Researcher: This site mixes oily and aromatic side chains with acids and bases, spread over helices and a loop at the start of the chain. How does a binder cover the greasy parts while accommodating the charges? The target is a DUF2564 family protein from Bacillaceae, and the binder is a 92-residue minibinder.

Target sequence: MTRPSEERYGYNELKQVEMAIKSAEHMVGQATRSMDEGQLQAATQALEDAKKQYYDAFSHQTGVDQAFFEFSSELIDKLSHQLDEARD

Starting binder: PSIEEILLDILEYYFIKLFNAKTLEEARKTGEDIKEIVRNAAAAGEITFEVLLFILNNLREAKKMAKASGSKKLQALVEKYKREIKDILMNA

Predicted structure:
């Protein structure tokens, strides 16, 4: 089994995606607890930024990171649904 | 060794044990062990990006192994643990 390496090509791009998703997740959690419209709008923007980074990284992937992109897609979808429900 | 290195070593041992399981019951027990290790690591804040990638990649390999085995029961069992472990990681 091969362990991930921070020196592998594309590794830092994936870490940036993971960090963007975590930032969006934090902001969604805050916004949904407060139900503050300004916080909801900021969380929406953070999630859109994470999606953009996700798709940019996805366009560069060679298949070796498929599990990460599948997991990240599911998490992005979860956050999208949380925001949709909060705005209903 | 770092906490991260120790956790990676432990996870590697248990994933190898899962890949080498000779019975469905051995696979089930090992799956429960992996799930508990991940749950405890997540609760302790020990799931780094390296650990996350290692877990996700090995869950994918477990699915490939189960598919190659031709056993529908093993495939169902691995899918169950893959989903449960991914849920822990998504909620950490």

Modeller: In the starting model, the binder's first helix meets target M1 and R3. Its third helix lies across target P4, Y11, F68, F71 and their neighbours, and its fourth reaches target F71, E74, L75 and K78. All structures and binding effects here are computed, and would need experiments to confirm them.

Researcher: Is Y13R in the binder a favourable mutation for binding?

Modeller: Yes, it is predicted to be favourable, and it becomes the working design. Neither tyrosine nor arginine at this first-helix position keeps steady contact with the target, so the contacts offer no direct explanation. Elsewhere, binder E12 now touches target M1, binder L53 reaches target Y11, and binder E50 sits near target E6, another acid.

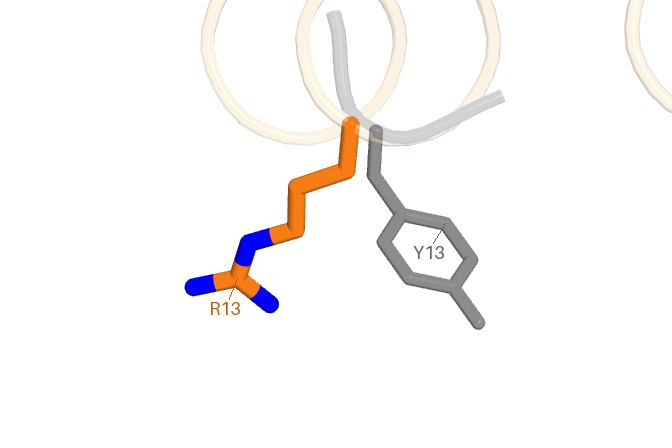
Y13R has no target residue near enough to draw; close-ups show the old side chain in gray, the new in orange and target residues in blue. In every panel, a dashed line is a polar contact in that particular model; some don't hold up in repeat predictions, and the text doesn't count them.

Researcher: What is the expected binding outcome of E12L?

Modeller: Probably diminished binding, so the glutamate stays. Binder E12 forms a salt bridge with target R3 and rests against target M1, whereas leucine holds on to neither. Binder F15, I16 and F19 also lose M1, although binder L56 gains target A67. The charge pair may help keep the target's N-terminus against the first helix.

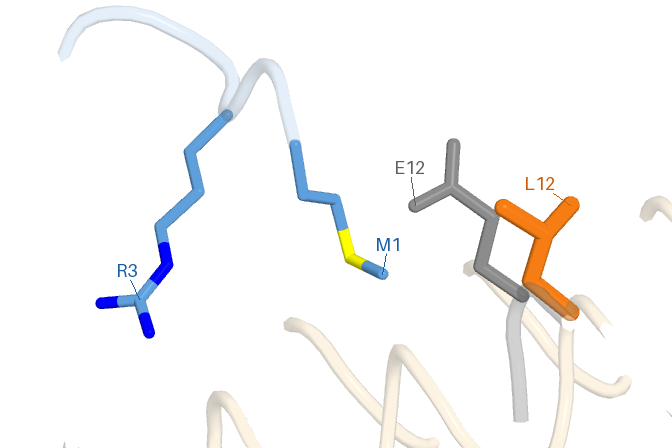
E12L with target M1 and R3.

Researcher: How does the L56W design compare with the working design in affinity?

Modeller: It is predicted to fall far short and is set aside. Binder L56, on the third helix, lies against the ring of target F71. Tryptophan may be too bulky for that space, but the variant yields no reliable binding arrangement, so crowding is only an inference.

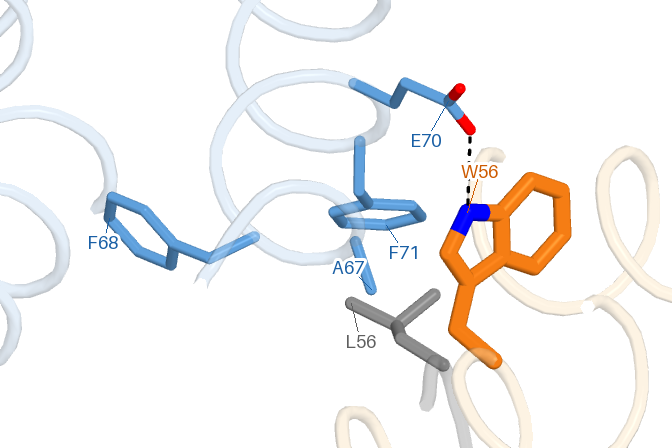
L56W with target A67, F68, E70 and F71.

Researcher: Would F49W favour binding?

Modeller: No, it is predicted to be strongly unfavourable. Binder F49, also on the third helix, nestles among target Y11, L14, K15, E18 and F68. Tryptophan retains only E18 and F68, and the binder shifts: its E12 loses target M1 and R3, and its F15 loses M1. The larger ring seems unable to settle in the same place, so phenylalanine remains.

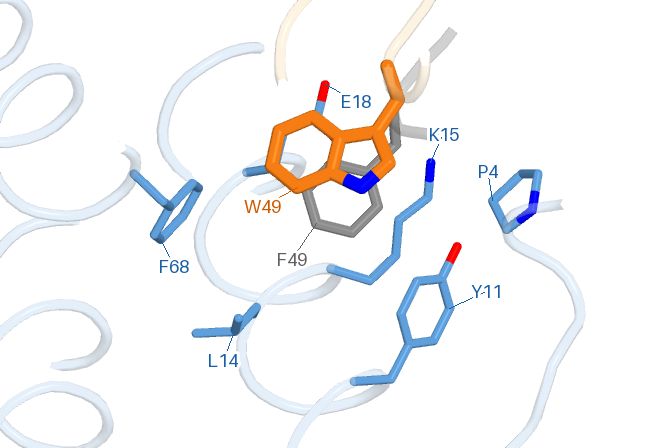
F49W with target P4, Y11, L14, K15, E18 and F68.

Researcher: What should we expect from D9N?

Modeller: Probably unchanged binding, and the working design keeps D9. On the first helix, its salt bridge with target R3 becomes a hydrogen bond from a neutral amide. Binder E50 loses target Y11, and the backbone of binder M90 loses a hydrogen bond to target K78. The charge at position 9 appears dispensable, perhaps because binder E12 still pairs with R3.

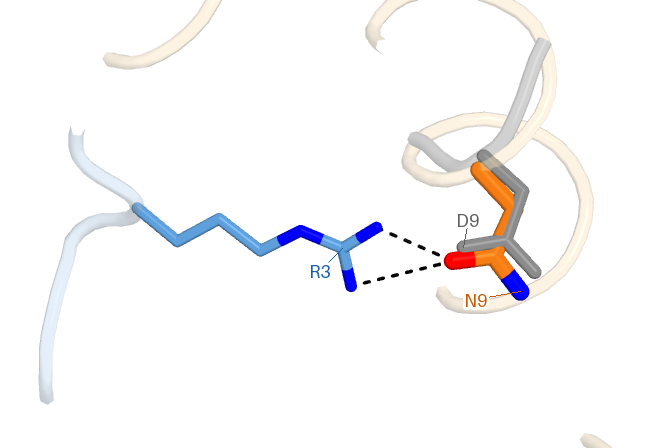
D9N with target R3.

Researcher: How does R83K measure up against the working design?

Modeller: Its predicted affinity is a close match, so R83 stays. This fourth-helix arginine makes a salt bridge with target E74, while the shorter lysine finds no lasting partner. Binder E50 also loses target Y11. The bridge may add little because it is exposed to water, or because binder K86 also pairs with E74.

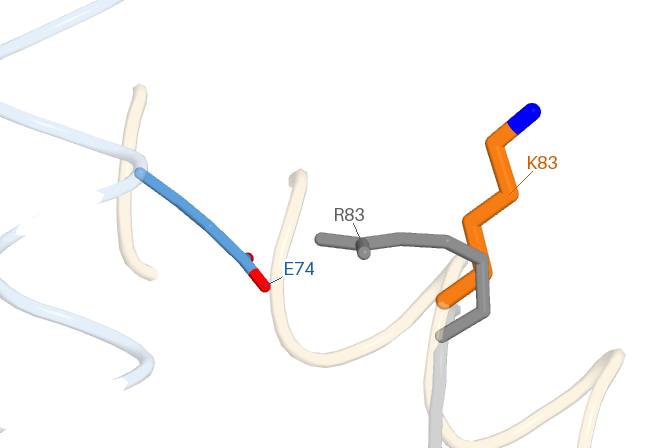
R83K with target E74.

Researcher: Is D9T a favourable change?

Modeller: It is predicted to be neutral and is not carried forward. Threonine only grazes target R3, where aspartate makes a salt bridge. Together with D9N, this suggests that position 9 needs neither a charge nor a firm hydrogen bond.

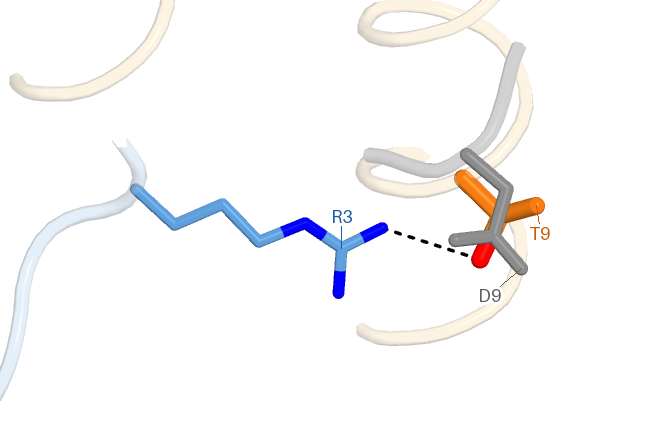
D9T with target R3.

Researcher: What is the likely effect of L52A on binding?

Modeller: Probably much weaker binding, so leucine stays. Both side chains touch target F71 from the third helix, but with alanine the binder moves. Binder F49 picks up target F71 and L75, and binder R60 pairs with target E70, while binder E12 loses target M1 and R3 and binder F15 loses M1. Leucine's bulk seems to set how the helix sits, and the new contacts do not make up for its loss.

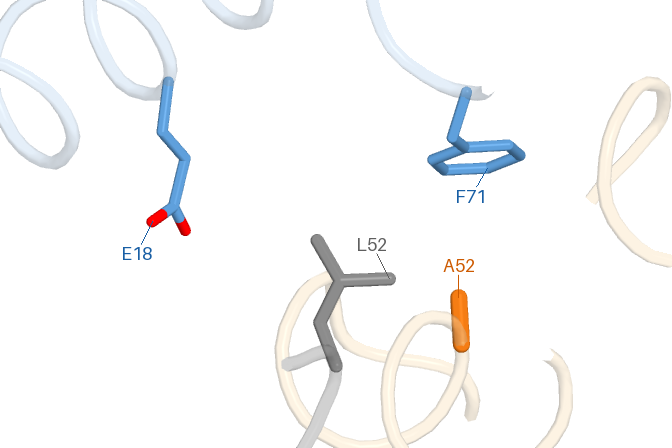
L52A with target E18 and F71.

Researcher: Where does E50K stand relative to the working design?

Modeller: It outperforms it in predicted affinity, and the working design now carries both Y13R and E50K. Binder E50, on the third helix, touches target Y11 but lies close to the negative charge of target E6. Lysine removes that pairing of like charges and leans against target P4 instead. Binder L8 gains target R3, while binder F54 loses target T2 and binder M90 loses its backbone hydrogen bond to target K78. No salt bridge to E6 appears, so relief of repulsion is a plausible reason for the gain.

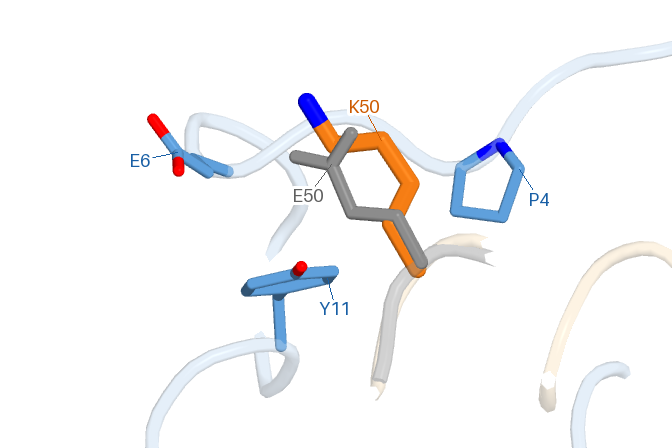
E50K with target P4, E6 and Y11.

Researcher: Does F49I help binding?

Modeller: No, the prediction is strongly unfavourable, and F49 is retained. Isoleucine still reaches target Y11, K15, E18 and F68, but misses L14, which binder L53 now touches. Binder K50 trades target P4 for E6 and Y11, and binder E12 loses target M1. A smaller, branched side chain probably fills this spot less well than a flat phenyl ring, even with similar neighbours.

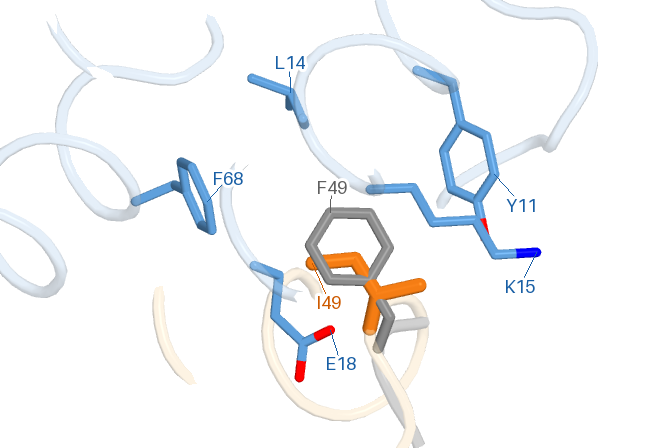
F49I with target Y11, L14, K15, E18 and F68.

Researcher: What outcome is expected for E12F?

Modeller: Probably greatly diminished binding, so E12 stays. Phenylalanine preserves the contact with target M1 but cannot form the salt bridge with target R3. Both hydrophobic replacements lose that bridge and both fare worse, which points to the acid as the useful feature.

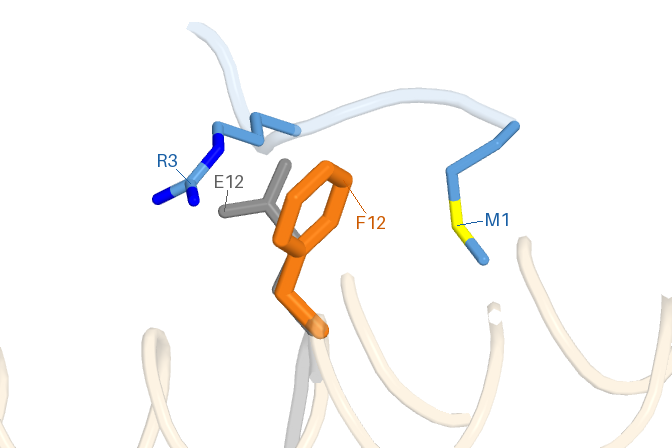
E12F with target M1 and R3.

Researcher: How does the L89I design compare in affinity?

Modeller: It is predicted to match the working design closely, and L89 is kept. Either side chain lies against target F71 from the fourth helix. They are equally large and similarly oily, and this position seems to tolerate the different branching.

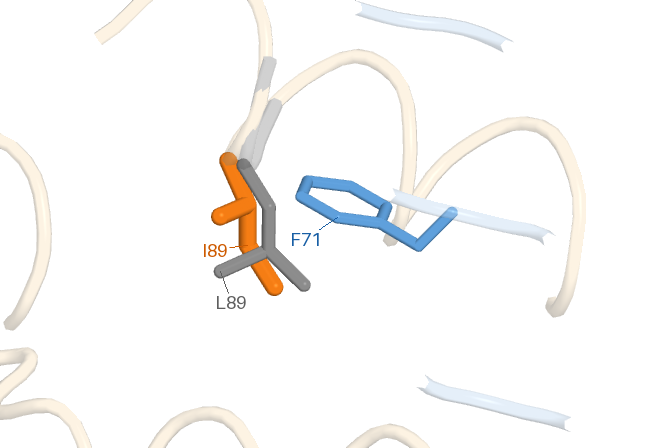
L89I with target F71.

Researcher: Is F49P favourable for binding?

Modeller: No, it is predicted to be highly unfavourable and is dropped. There is no dependable model of this complex, so the new contacts are unknown. Proline removes the ring that spans target Y11, L14, K15, E18 and F68, and it also constrains the backbone and could disturb the third helix.

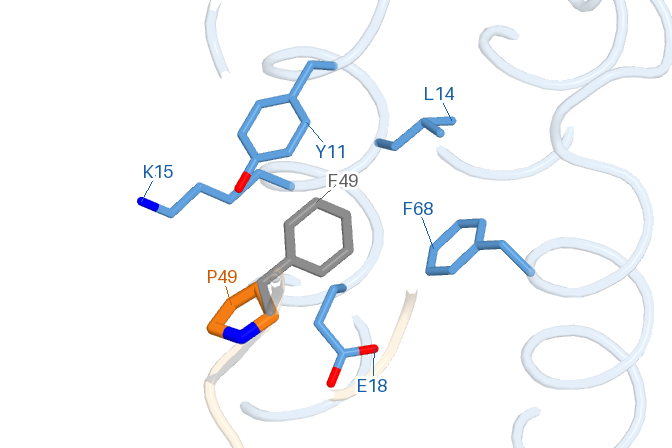
F49P laid onto the earlier design's pose, with target Y11, L14, K15, E18 and F68.

Researcher: What binding outcome do you expect from N91I?

Modeller: Probably far weaker binding, so asparagine stays. Binder N91, at the end of the fourth helix, hydrogen-bonds to target K78, which an isoleucine side chain cannot do. The variant's placement on the target is uncertain, though, and that bond alone may not explain so large a drop.

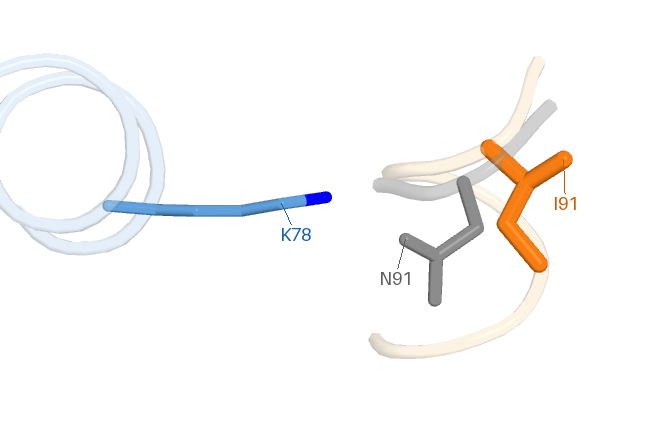
N91I laid onto the earlier design's pose, with target K78.

Researcher: How does R60K compare with the working design?

Modeller: The predicted affinities are about equal, and R60 remains. This third-helix arginine hydrogen-bonds to target Q66 and lies along Q66 and A67. Lysine keeps the hydrogen bond and the A67 contact, so it seems to do much the same job, although binder E12 loses target M1.

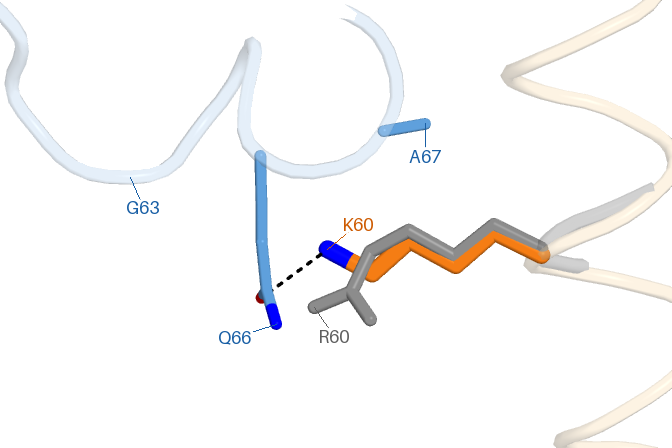
R60K with target G63, Q66 and A67.

Researcher: Would R60E be a favourable mutation?

Modeller: It is predicted to be neither helpful nor harmful, and is not adopted. Glutamate still touches target A67, but gives up Q66 and sits near the like charge of target E70. Neither the hydrogen bond nor the positive charge seems essential here. Water may screen the repulsion, although the contacts do not show why it is tolerated.

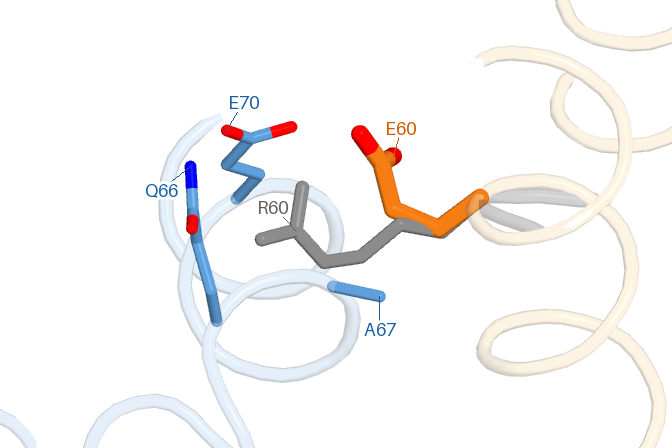
R60E with target Q66, A67 and E70.

Researcher: What is the expected effect of K86Q?

Modeller: Probably unchanged binding, so K86 stays. From the fourth helix, lysine rests against target F71 and forms a salt bridge with target E74. Glutamine keeps only the F71 contact. As with R83K, giving up one bridge to E74 appears to cost little.

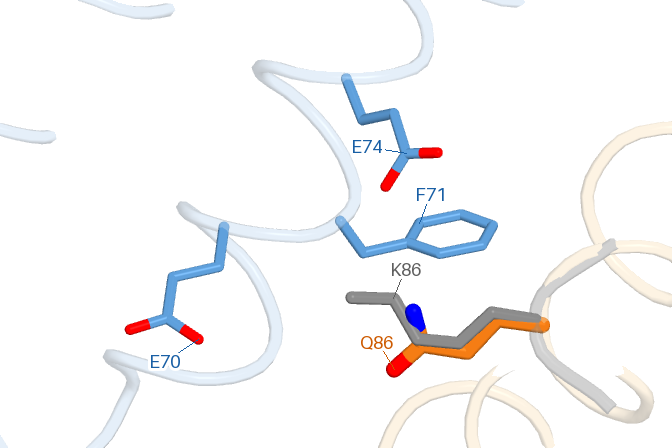
K86Q with target E70, F71 and E74.

Researcher: Which design is best overall?

Modeller: The one carrying Y13R and E50K. It is predicted to bind far better than the starting binder, and its interface is modelled with confidence.

Final binder: PSIEEILLDILERYFIKLFNAKTLEEARKTGEDIKEIVRNAAAAGEITFKVLLFILNNLREAKKMAKASGSKKLQALVEKYKREIKDILMNA

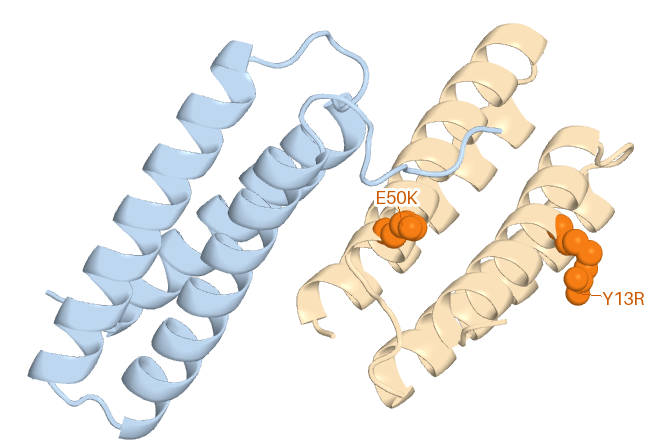
The whole final complex, with the target pale blue, the binder pale orange and the side chains changed by Y13R and E50K as orange spheres.

Researcher: So what does this target want from a binder?

Modeller: The predictions favour closely fitted hydrophobic side chains on the third helix. Binder position 49 prefers phenylalanine, set among target Y11, L14, K15, E18 and F68, over tryptophan, isoleucine or proline. Binder positions 52 and 56 favour leucine against target F71, while position 89 accepts leucine or isoleucine.

Around that core, they favour glutamate at binder position 12 to pair with target R3, and lysine rather than glutamate at 50, near target E6. Asparagine at binder position 91, facing target K78, and arginine at 13 are also preferred, for less certain reasons. Binder positions 9, 60, 83 and 86 tolerate the polar substitutions tried, each made singly, so not every salt bridge or hydrogen bond carries equal weight.

The changes to avoid, according to the predictions, are reshaping binder F49, shrinking L52, enlarging L56, putting an acid back at 50, and replacing E12 or N91 with an oily side chain.